# Mutating a minibinder against 8-oxo-dGTP diphosphatase

The target is an 8-oxo-dGTP diphosphatase from Actinomycetes, a type of enzyme that breaks down oxidized guanine nucleotides. The site spans helices, strands and loops, and is rich in proline, tryptophan and alanine.

Target sequence: MSHDLDTCVVAAAIVDDFQRPRRLLAARRTHPAELSGWWELPGGKVDGAESPVDALHRELKEELGIGAELGAEISGPADGLWPLRPGLVMRVWWAMIIEGSPEPLQDHDRICWLGPSEWLNVPWLPSDTAVIAHIIDARRSGSVDHTPDST

Starting binder, 90 residues: MDKIKKGSLAFYEDGKLLPVMIQYNEETGRLNFEIQLIDFEKGEFEFFEFVIQNGKISFLDDDDDEEFFKEVAKKILKKLKELKDIDFRQ

Predicted complex (target, then binder):
């Protein structure tokens, strides 16, 4: 499978509650220049031999200064993965903050808690847009309609 | 290029998810669109890009399937008209 050789990015959909998430944390990128000013779910590449979960915990500490509890993985379309581009895939987990308060310490210059019906109200990168659109669609199918329109 | 406005949107088309990244250069009037086409059933995706400037659409990627990309671009532009909350207003 071509995905077995891909570089892996890990990311967190940081929310206020796993059962009924109402708020979602978004972070605005500063690098590279062509992606500066776009918003993403916080995370980064898996380094060396570390596990994806260890990488996500490390990235959340480095970028935001937080410790988090991870919930379920949000499965993507390619054997659970979210394709970003050839050679690069992303894995995403639900997360809740259990330690610290998030601050944009590196790689980001701004963070924002997006409220009900606001989860698409920042210019997300395409892969992150895909994740957000997918989870909004799944919530509508399960038992939760779209929240009222954003502002 | 000091004033680049950014936006994003997503929609489903023919059972595929299309996330779209949009950049608008206020100085030149150039709109850049970067699109993924995600097929959840097959686990596949394509990536393509087009530009609108001076009322002209130009595709920056693969030439082999130009008519398909034109159809997708038209659907994206229709979607933009329907979404009054596009980030460009912010």
């Amino acid at each position: 499978m071509s995905h077995d050789l891909d570089t892996c990015v890990v990311a967190a959909a940081i929310v206020d509650d796993f059962q009924r998430p109402r708020r979602l944390l978004a972070a605005r990128r500063t690098h590279p220049a062509e992606l500066s000013g776009w918003w993403e779910l916080p995370g980064g590449k898996v380094d060396g031999a570390e596990s994806p979960v260890d990488a996500l915990h490390r990235e959340l500490k480095e970028e935001l200064g937080i410790g988090a509890e991870l919930g379920a993985e949000i499965s993507g379309p390619a054997d659970g993965l979210w394709p970003l581009r050839p050679g690069l895939v992303m894995r995403v987990w639900w997360a809740m903050i259990i330690e610290g308060s998030p601050e944009p310490l590196q790689d980001h210059d701004r963070i924002c808690w997006l409220g009900p019906s606001e989860w698409l109200n920042v210019p997300w990168l395409p892969s992150d847009t895909a994740v957000i659109a997918h989870i909004i669609d799944a919530r509508r199918s399960g038992s939760v309609d779209h929240t009222p329109d954003s502002t | 290029m000091d004033k680049i406005k950014k936006g994003s949107l997503a929609f489903y088309e023919d059972g595929k998810l299309l996330p779209v990244m949009i950049q608008y250069n206020e100085e030149t009037g150039r709109l850049n669109f970067e699109i993924q086409l995600i097929d959840f059933e097959k686990g596949e995706f394509e990536f393509f890009e087009f530009v609108i400037q001076n009322g002209k659409i130009s595709f920056l990627d693969d030439d082999d399937d130009e008519e398909f990309f034109k159809e997708v671009a038209k659907k994206i532009l229709k979607k933009l008209k329907e979404l009054k909350d596009i980030d460009f207003r912010q």

The binder meets the site mainly through its strands. Its K6, S8, M21 and Q23 gather around target W38 and the V122–L125 loop, its L17 and P19 lie along the target helix beginning at P126, and its F40 and F45 reach target P77 and P83. All structures and binding effects here are computed rather than measured.

Each candidate is made from and compared with the current lead, initially the starting binder.

## K6F, S8F, A10F and M21Y

What do four new aromatic side chains do? Together they are predicted to impair binding severely, leaving no reliable pose. In the current lead, binder S8 hydrogen-bonds to the backbone of target V122 and W124, which a phenylalanine side chain cannot do. The rings may also crowd the interface, but their effects cannot be separated.

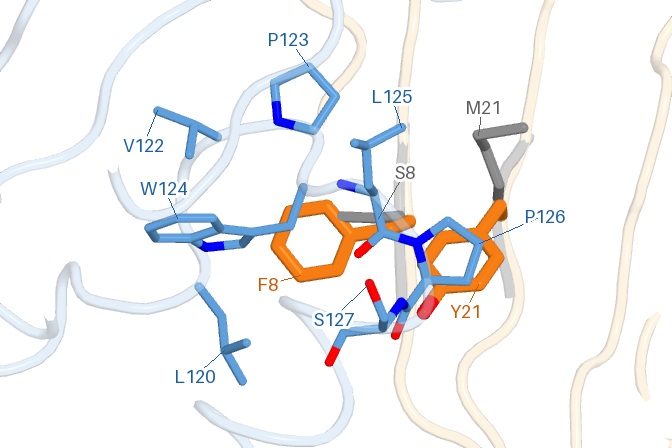
S8F and M21Y overlaid on the earlier pose near target V122–S127, with old side chains gray, new ones orange and target residues blue. Throughout, dashed lines are the polar contacts of just the one model drawn; only those that persist from model to model count as bonds in the text.

## M21L

How does M21L fare? It is a poorer predicted binder. Binder M21 rests against target W38, L125 and P126, whereas the leucine candidate cannot be placed with confidence. Both residues are nonpolar, so methionine's reach and flexibility probably matter.

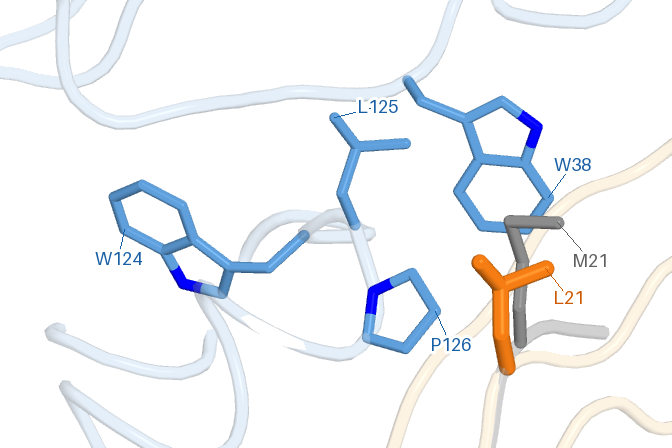
M21L beside target W38, L125 and P126.

## L17I

Does L17I make a difference? Predicted binding is essentially unchanged, and the current lead stays. Binder L17 touches target A130 and A133, while isoleucine touches A133 and H134. Binder Y12 gains a hydrogen bond to the target A133 backbone, but binder I38 and F40 lose target P77 and H134, respectively. These shifts may cancel out.

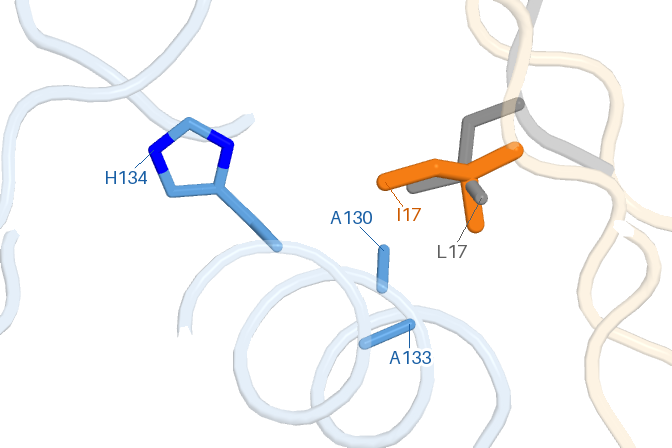
L17I beside target A130, A133 and H134.

## I22M, F40I, D85E and D87E

What follows from these four mutations? They are computed to be highly unfavorable, with no dependable pose. Of the original residues, only binder F40 makes substantial contact, with target P77, W82 and H134. Losing its ring is a plausible cause, though it is not tested alone.

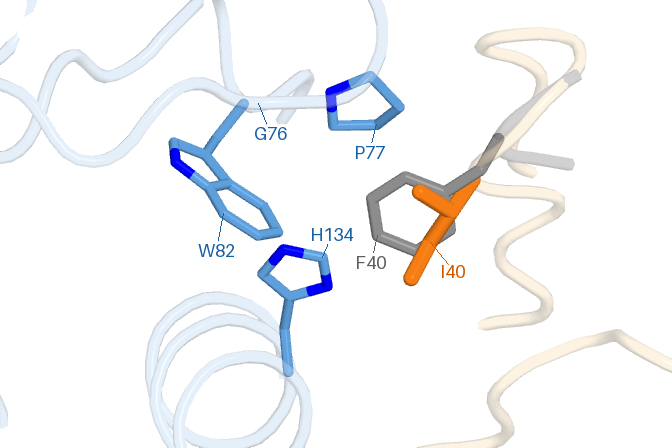
F40I near target P77, W82 and H134.

## F40Y

What happens when F40Y adds a hydroxyl? It is predicted to improve binding, and this candidate becomes the current lead. The ring keeps target P77 and trades W82 and H134 for P83. Binder Y12, P19 and I38 lose packing against target D137, A130 and P77, respectively. The more polar ring may prefer its new position, but no hydrogen bond appears for it, and the contacts do not clearly explain the gain.

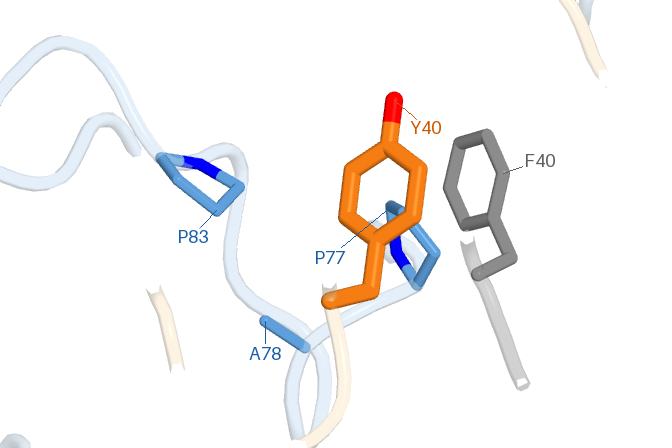
F40Y near target P77, A78 and P83, with the old binder overlaid on the new pose.

## A10P, G43K, F45Y and Q90L

How does this combination compare? It outperforms the current lead in silico, and all four mutations are carried forward. Binder A10 only grazes target L120, T129 and A133, whereas proline sits against them, perhaps filling a small gap. Binder Y45 keeps the contacts F45 has with target P83–P86, and neither K43 nor L90 steadily touches the target. Proline is an appealing explanation, but the gain belongs to the set.

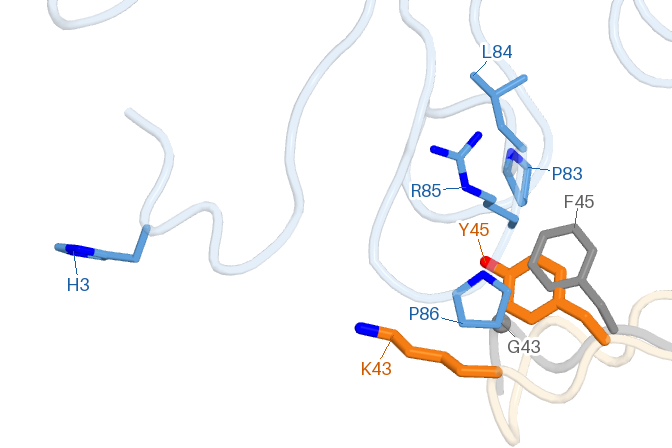
F45Y and G43K, with target P83, L84, R85 and P86.

## L9V

What does shortening binder L9 to valine do? The mutation is computed to be unfavorable. Either residue merely brushes target T129, so the contacts do not explain the result. Leucine may help support the binder's own fold.

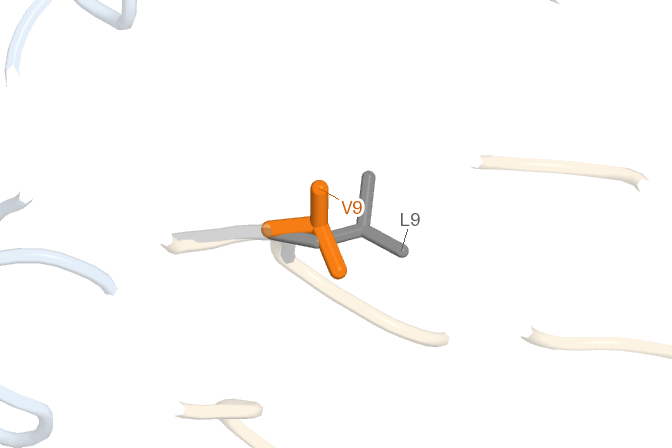
L9V, with no target residue close enough to be drawn.

## E34D

Does the shorter acid of E34D matter? The candidate performs about the same in silico and is not kept. Neither side chain steadily contacts the target, and the charge is preserved, which fits a neutral result.

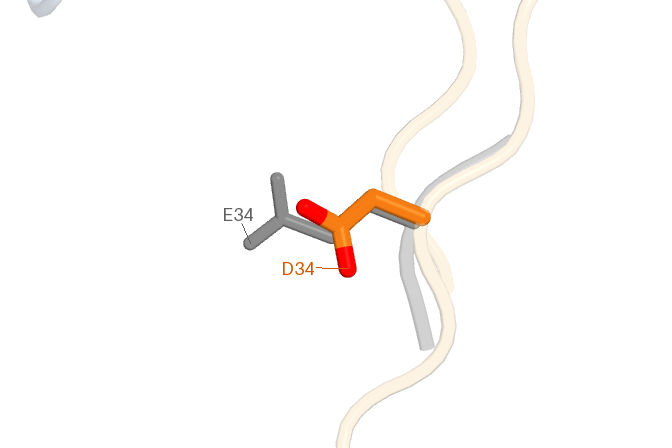
E34D, with no target residue close enough to be drawn.

## K6L, P10Y, M21I and Q36V

How do these four strand mutations play out? The candidate is a much poorer predicted binder, and its pose is uncertain. Tyrosine may be too large for the space binder P10 occupies by target L120, T129 and A133. Isoleucine may fail to match the fit of binder M21 against target W38 and P126, as leucine apparently does. No single cause is isolated.

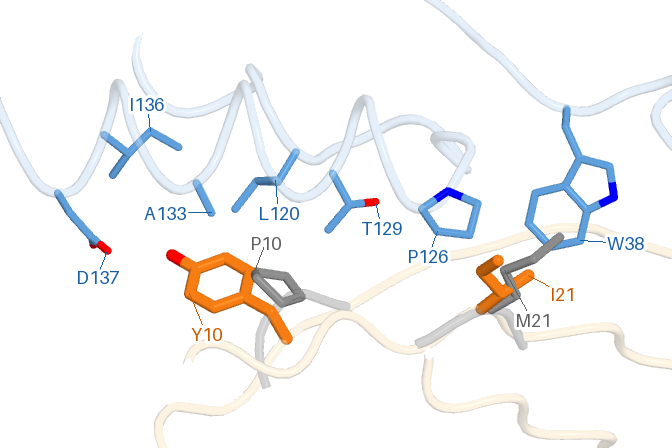
P10Y and M21I overlaid on the earlier pose near target W38, L120, P126, T129 and A133.

## S8K, Q36T, Y40W and Y45V

What is the effect of this set? It is predicted to impair binding greatly, and no trustworthy pose emerges. Binder S8 bonds to the backbone of target V122 and W124, a close fit that a long lysine is unlikely to reproduce. Valine also removes the ring lying along target P83–P86. Any of the four could contribute.

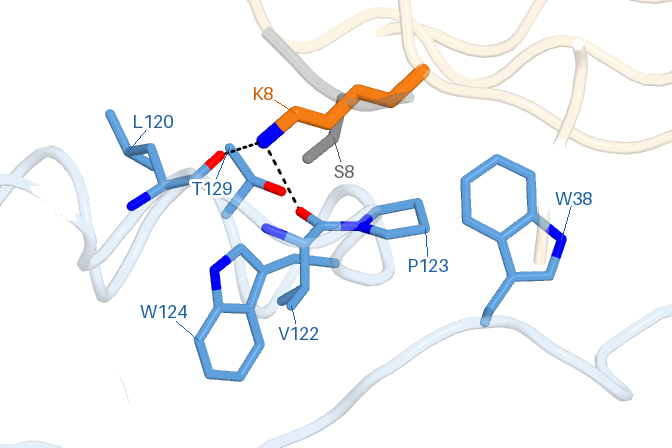
S8K near target W38, V122, P123 and W124.

## L17K

What if binder L17 becomes lysine? The candidate underperforms badly in silico and has no settled pose. Leucine covers target A130 and A133, whose methyl groups offer a charge no partner. Since isoleucine is tolerated, the position seems to need nonpolar character more than one exact shape.

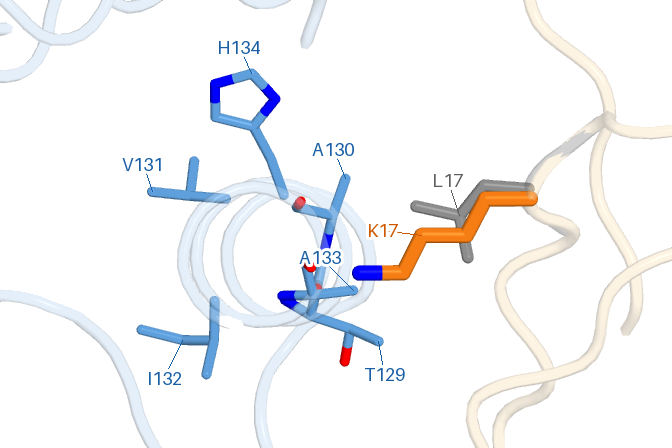
L17K overlaid on the earlier pose near target A130, A133 and H134.

## P10S

How does P10S fare alone? It is computed to be strongly unfavorable, leaving the binder's placement unclear. Binder P10 nestles against target L120, T129 and A133. Earlier leads dock with alanine here, so losing the ring may be only part of the cost: serine's hydroxyl probably suits this largely nonpolar patch poorly.

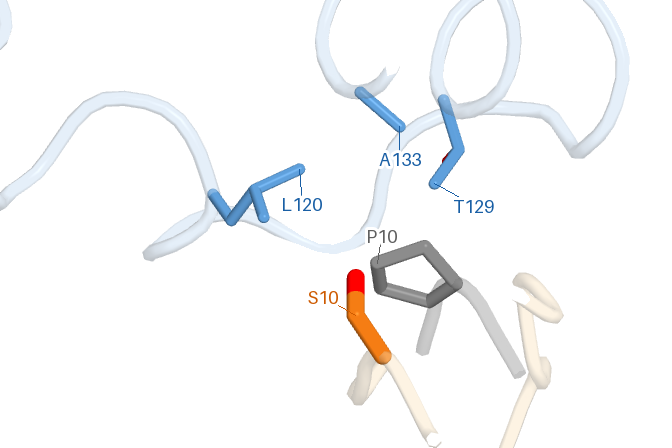
P10S beside target L120, T129 and A133.

## L9W, Y12W, Y40H and Y45I

What comes of redistributing the aromatic residues this way? The result is a far poorer predicted binder with no convincing pose. The mutations remove binder Y12, which hydrogen-bonds to target D137, and the tyrosines that meet target P77 and P83–P86. Tryptophan at binder position 9 might also strain the fold, but each mutation's share is unknown.

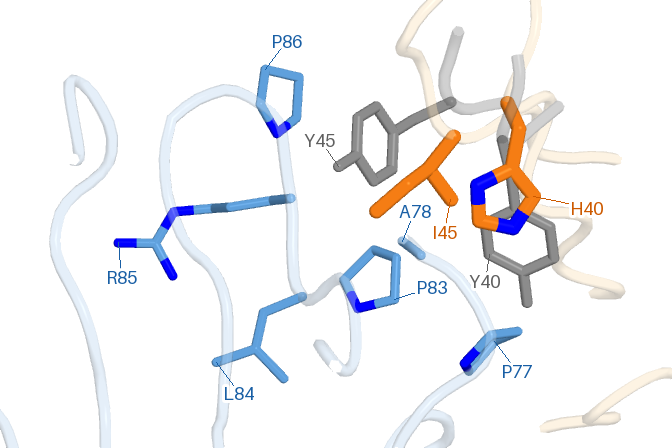
Y45I and Y40H overlaid on the earlier pose near target P77 and P83–P86.

## K6E, L17Y, I38L and I86D

Where do these mutations leave the design? It underperforms by a wide margin in silico and cannot be reliably positioned. Binder K6 lies against target G37, W38 and P123, where a shorter, oppositely charged glutamate may fit poorly. Tyrosine at binder position 17 may also crowd target A130 and A133. Neither idea is tested separately.

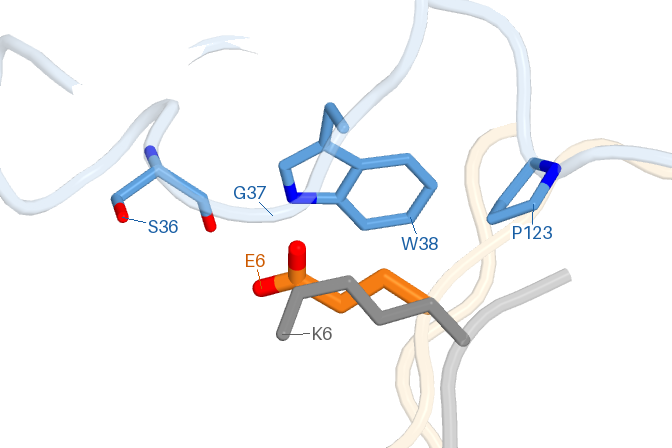
K6E overlaid on the earlier pose near target G37, W38 and P123.

## Q36L

What does exchanging an amide for a hydrocarbon in Q36L do? It is computed to be favorable, and the candidate becomes the current lead. Binder Q36 touches target P126, while leucine touches both P126 and P83, probably suiting their nonpolar rings better.

Nearby, binder P19, M21 and I38 regain target A130, L125 and P77, respectively. Binder S8, Y40 and Y45 give up packing against target W124, P83 and R85, in that order.

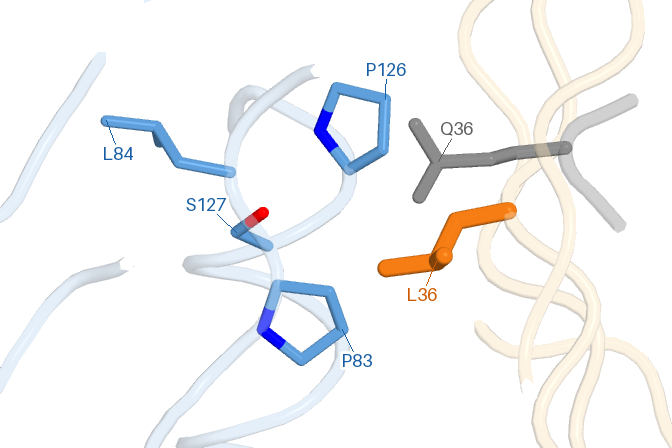
Q36L near target P83, L84, P126 and S127.

## M21F, Y40S, K43M and F47I

How does the design respond to these four? They are predicted to impair binding sharply, and the pose is unresolved. Binder Y40 and F47 lose the rings that meet target P77 and P83–P86, while a rigid ring replaces binder M21 beside target W38. Both lost packing and crowding are plausible.

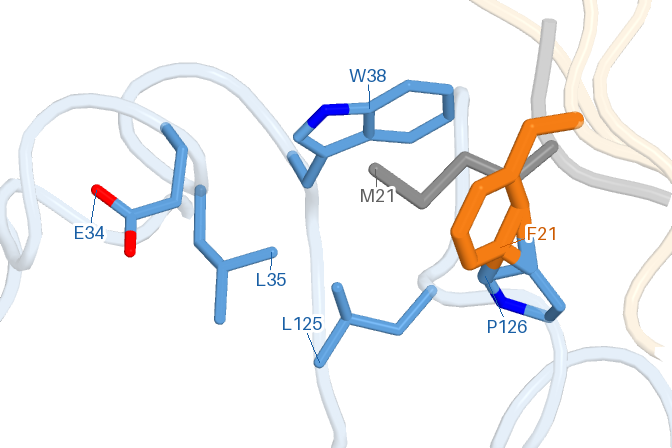
M21F near target W38, L125 and P126.

## G7K, F69K, K70E and K84Y

What do one strand mutation and three helix mutations do together? They make a much poorer predicted binder, though it still docks. The hydrogen bond from binder K84 to the target L120 backbone disappears, and binder L36, I38 and Y45 lose target P83, P77 and A78, respectively. A new salt bridge from binder K43 to target D79 does not compensate. G7K or F69K might also disturb the fold.

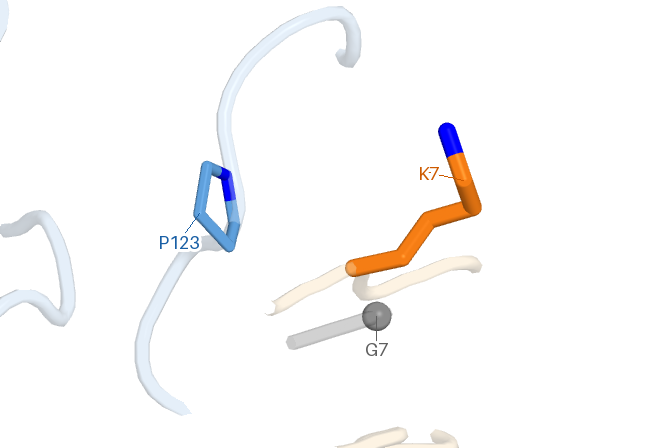
G7K beside target P123.

## The resulting design

The best design carries A10P, Q36L, F40Y, G43K, F45Y and Q90L, and is a far better predicted binder than the start.

Final sequence: MDKIKKGSLPFYEDGKLLPVMIQYNEETGRLNFEILLIDYEKKEYEFFEFVIQNGKISFLDDDDDEEFFKEVAKKILKKLKELKDIDFRL

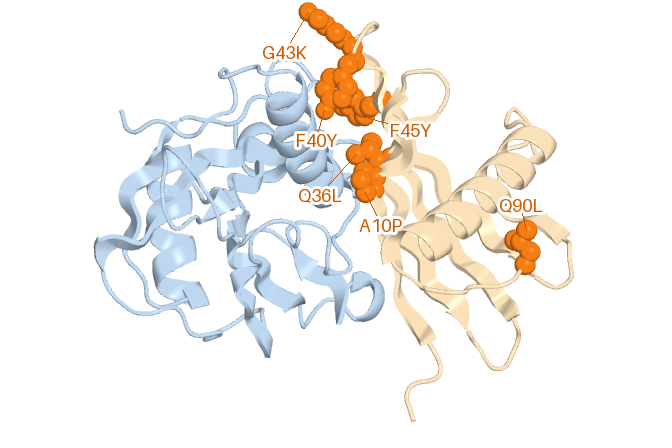
The final complex, with the target pale blue, the binder pale orange and side chains that differ from the start as orange spheres.

## What this target wants

The predictions favor a largely nonpolar strand surface with well-matched side chain sizes. Single mutations support binder proline at 10 against target L120, T129 and A133, leucine or isoleucine at 17 near target A133, methionine at 21 against target W38, leucine at 36 between target P83 and P126, and tyrosine at 40 beside target P77.

Contacts and grouped mutations give weaker support for binder rings at 45 and 47 near target P83, for binder K6 and Q23 against target W38, and for binder P19 and I38 against target P126 and P77. Modelled hydrogen bonds join binder S8 and K84 to the target backbone and binder Y12 to target D137.

The predictions disfavor lysine at binder position 17, serine at 10, leucine at 21 and valine at 9. More tentatively, they argue against bulky residues at 8 and 10 and against replacing several contacting side chains at once.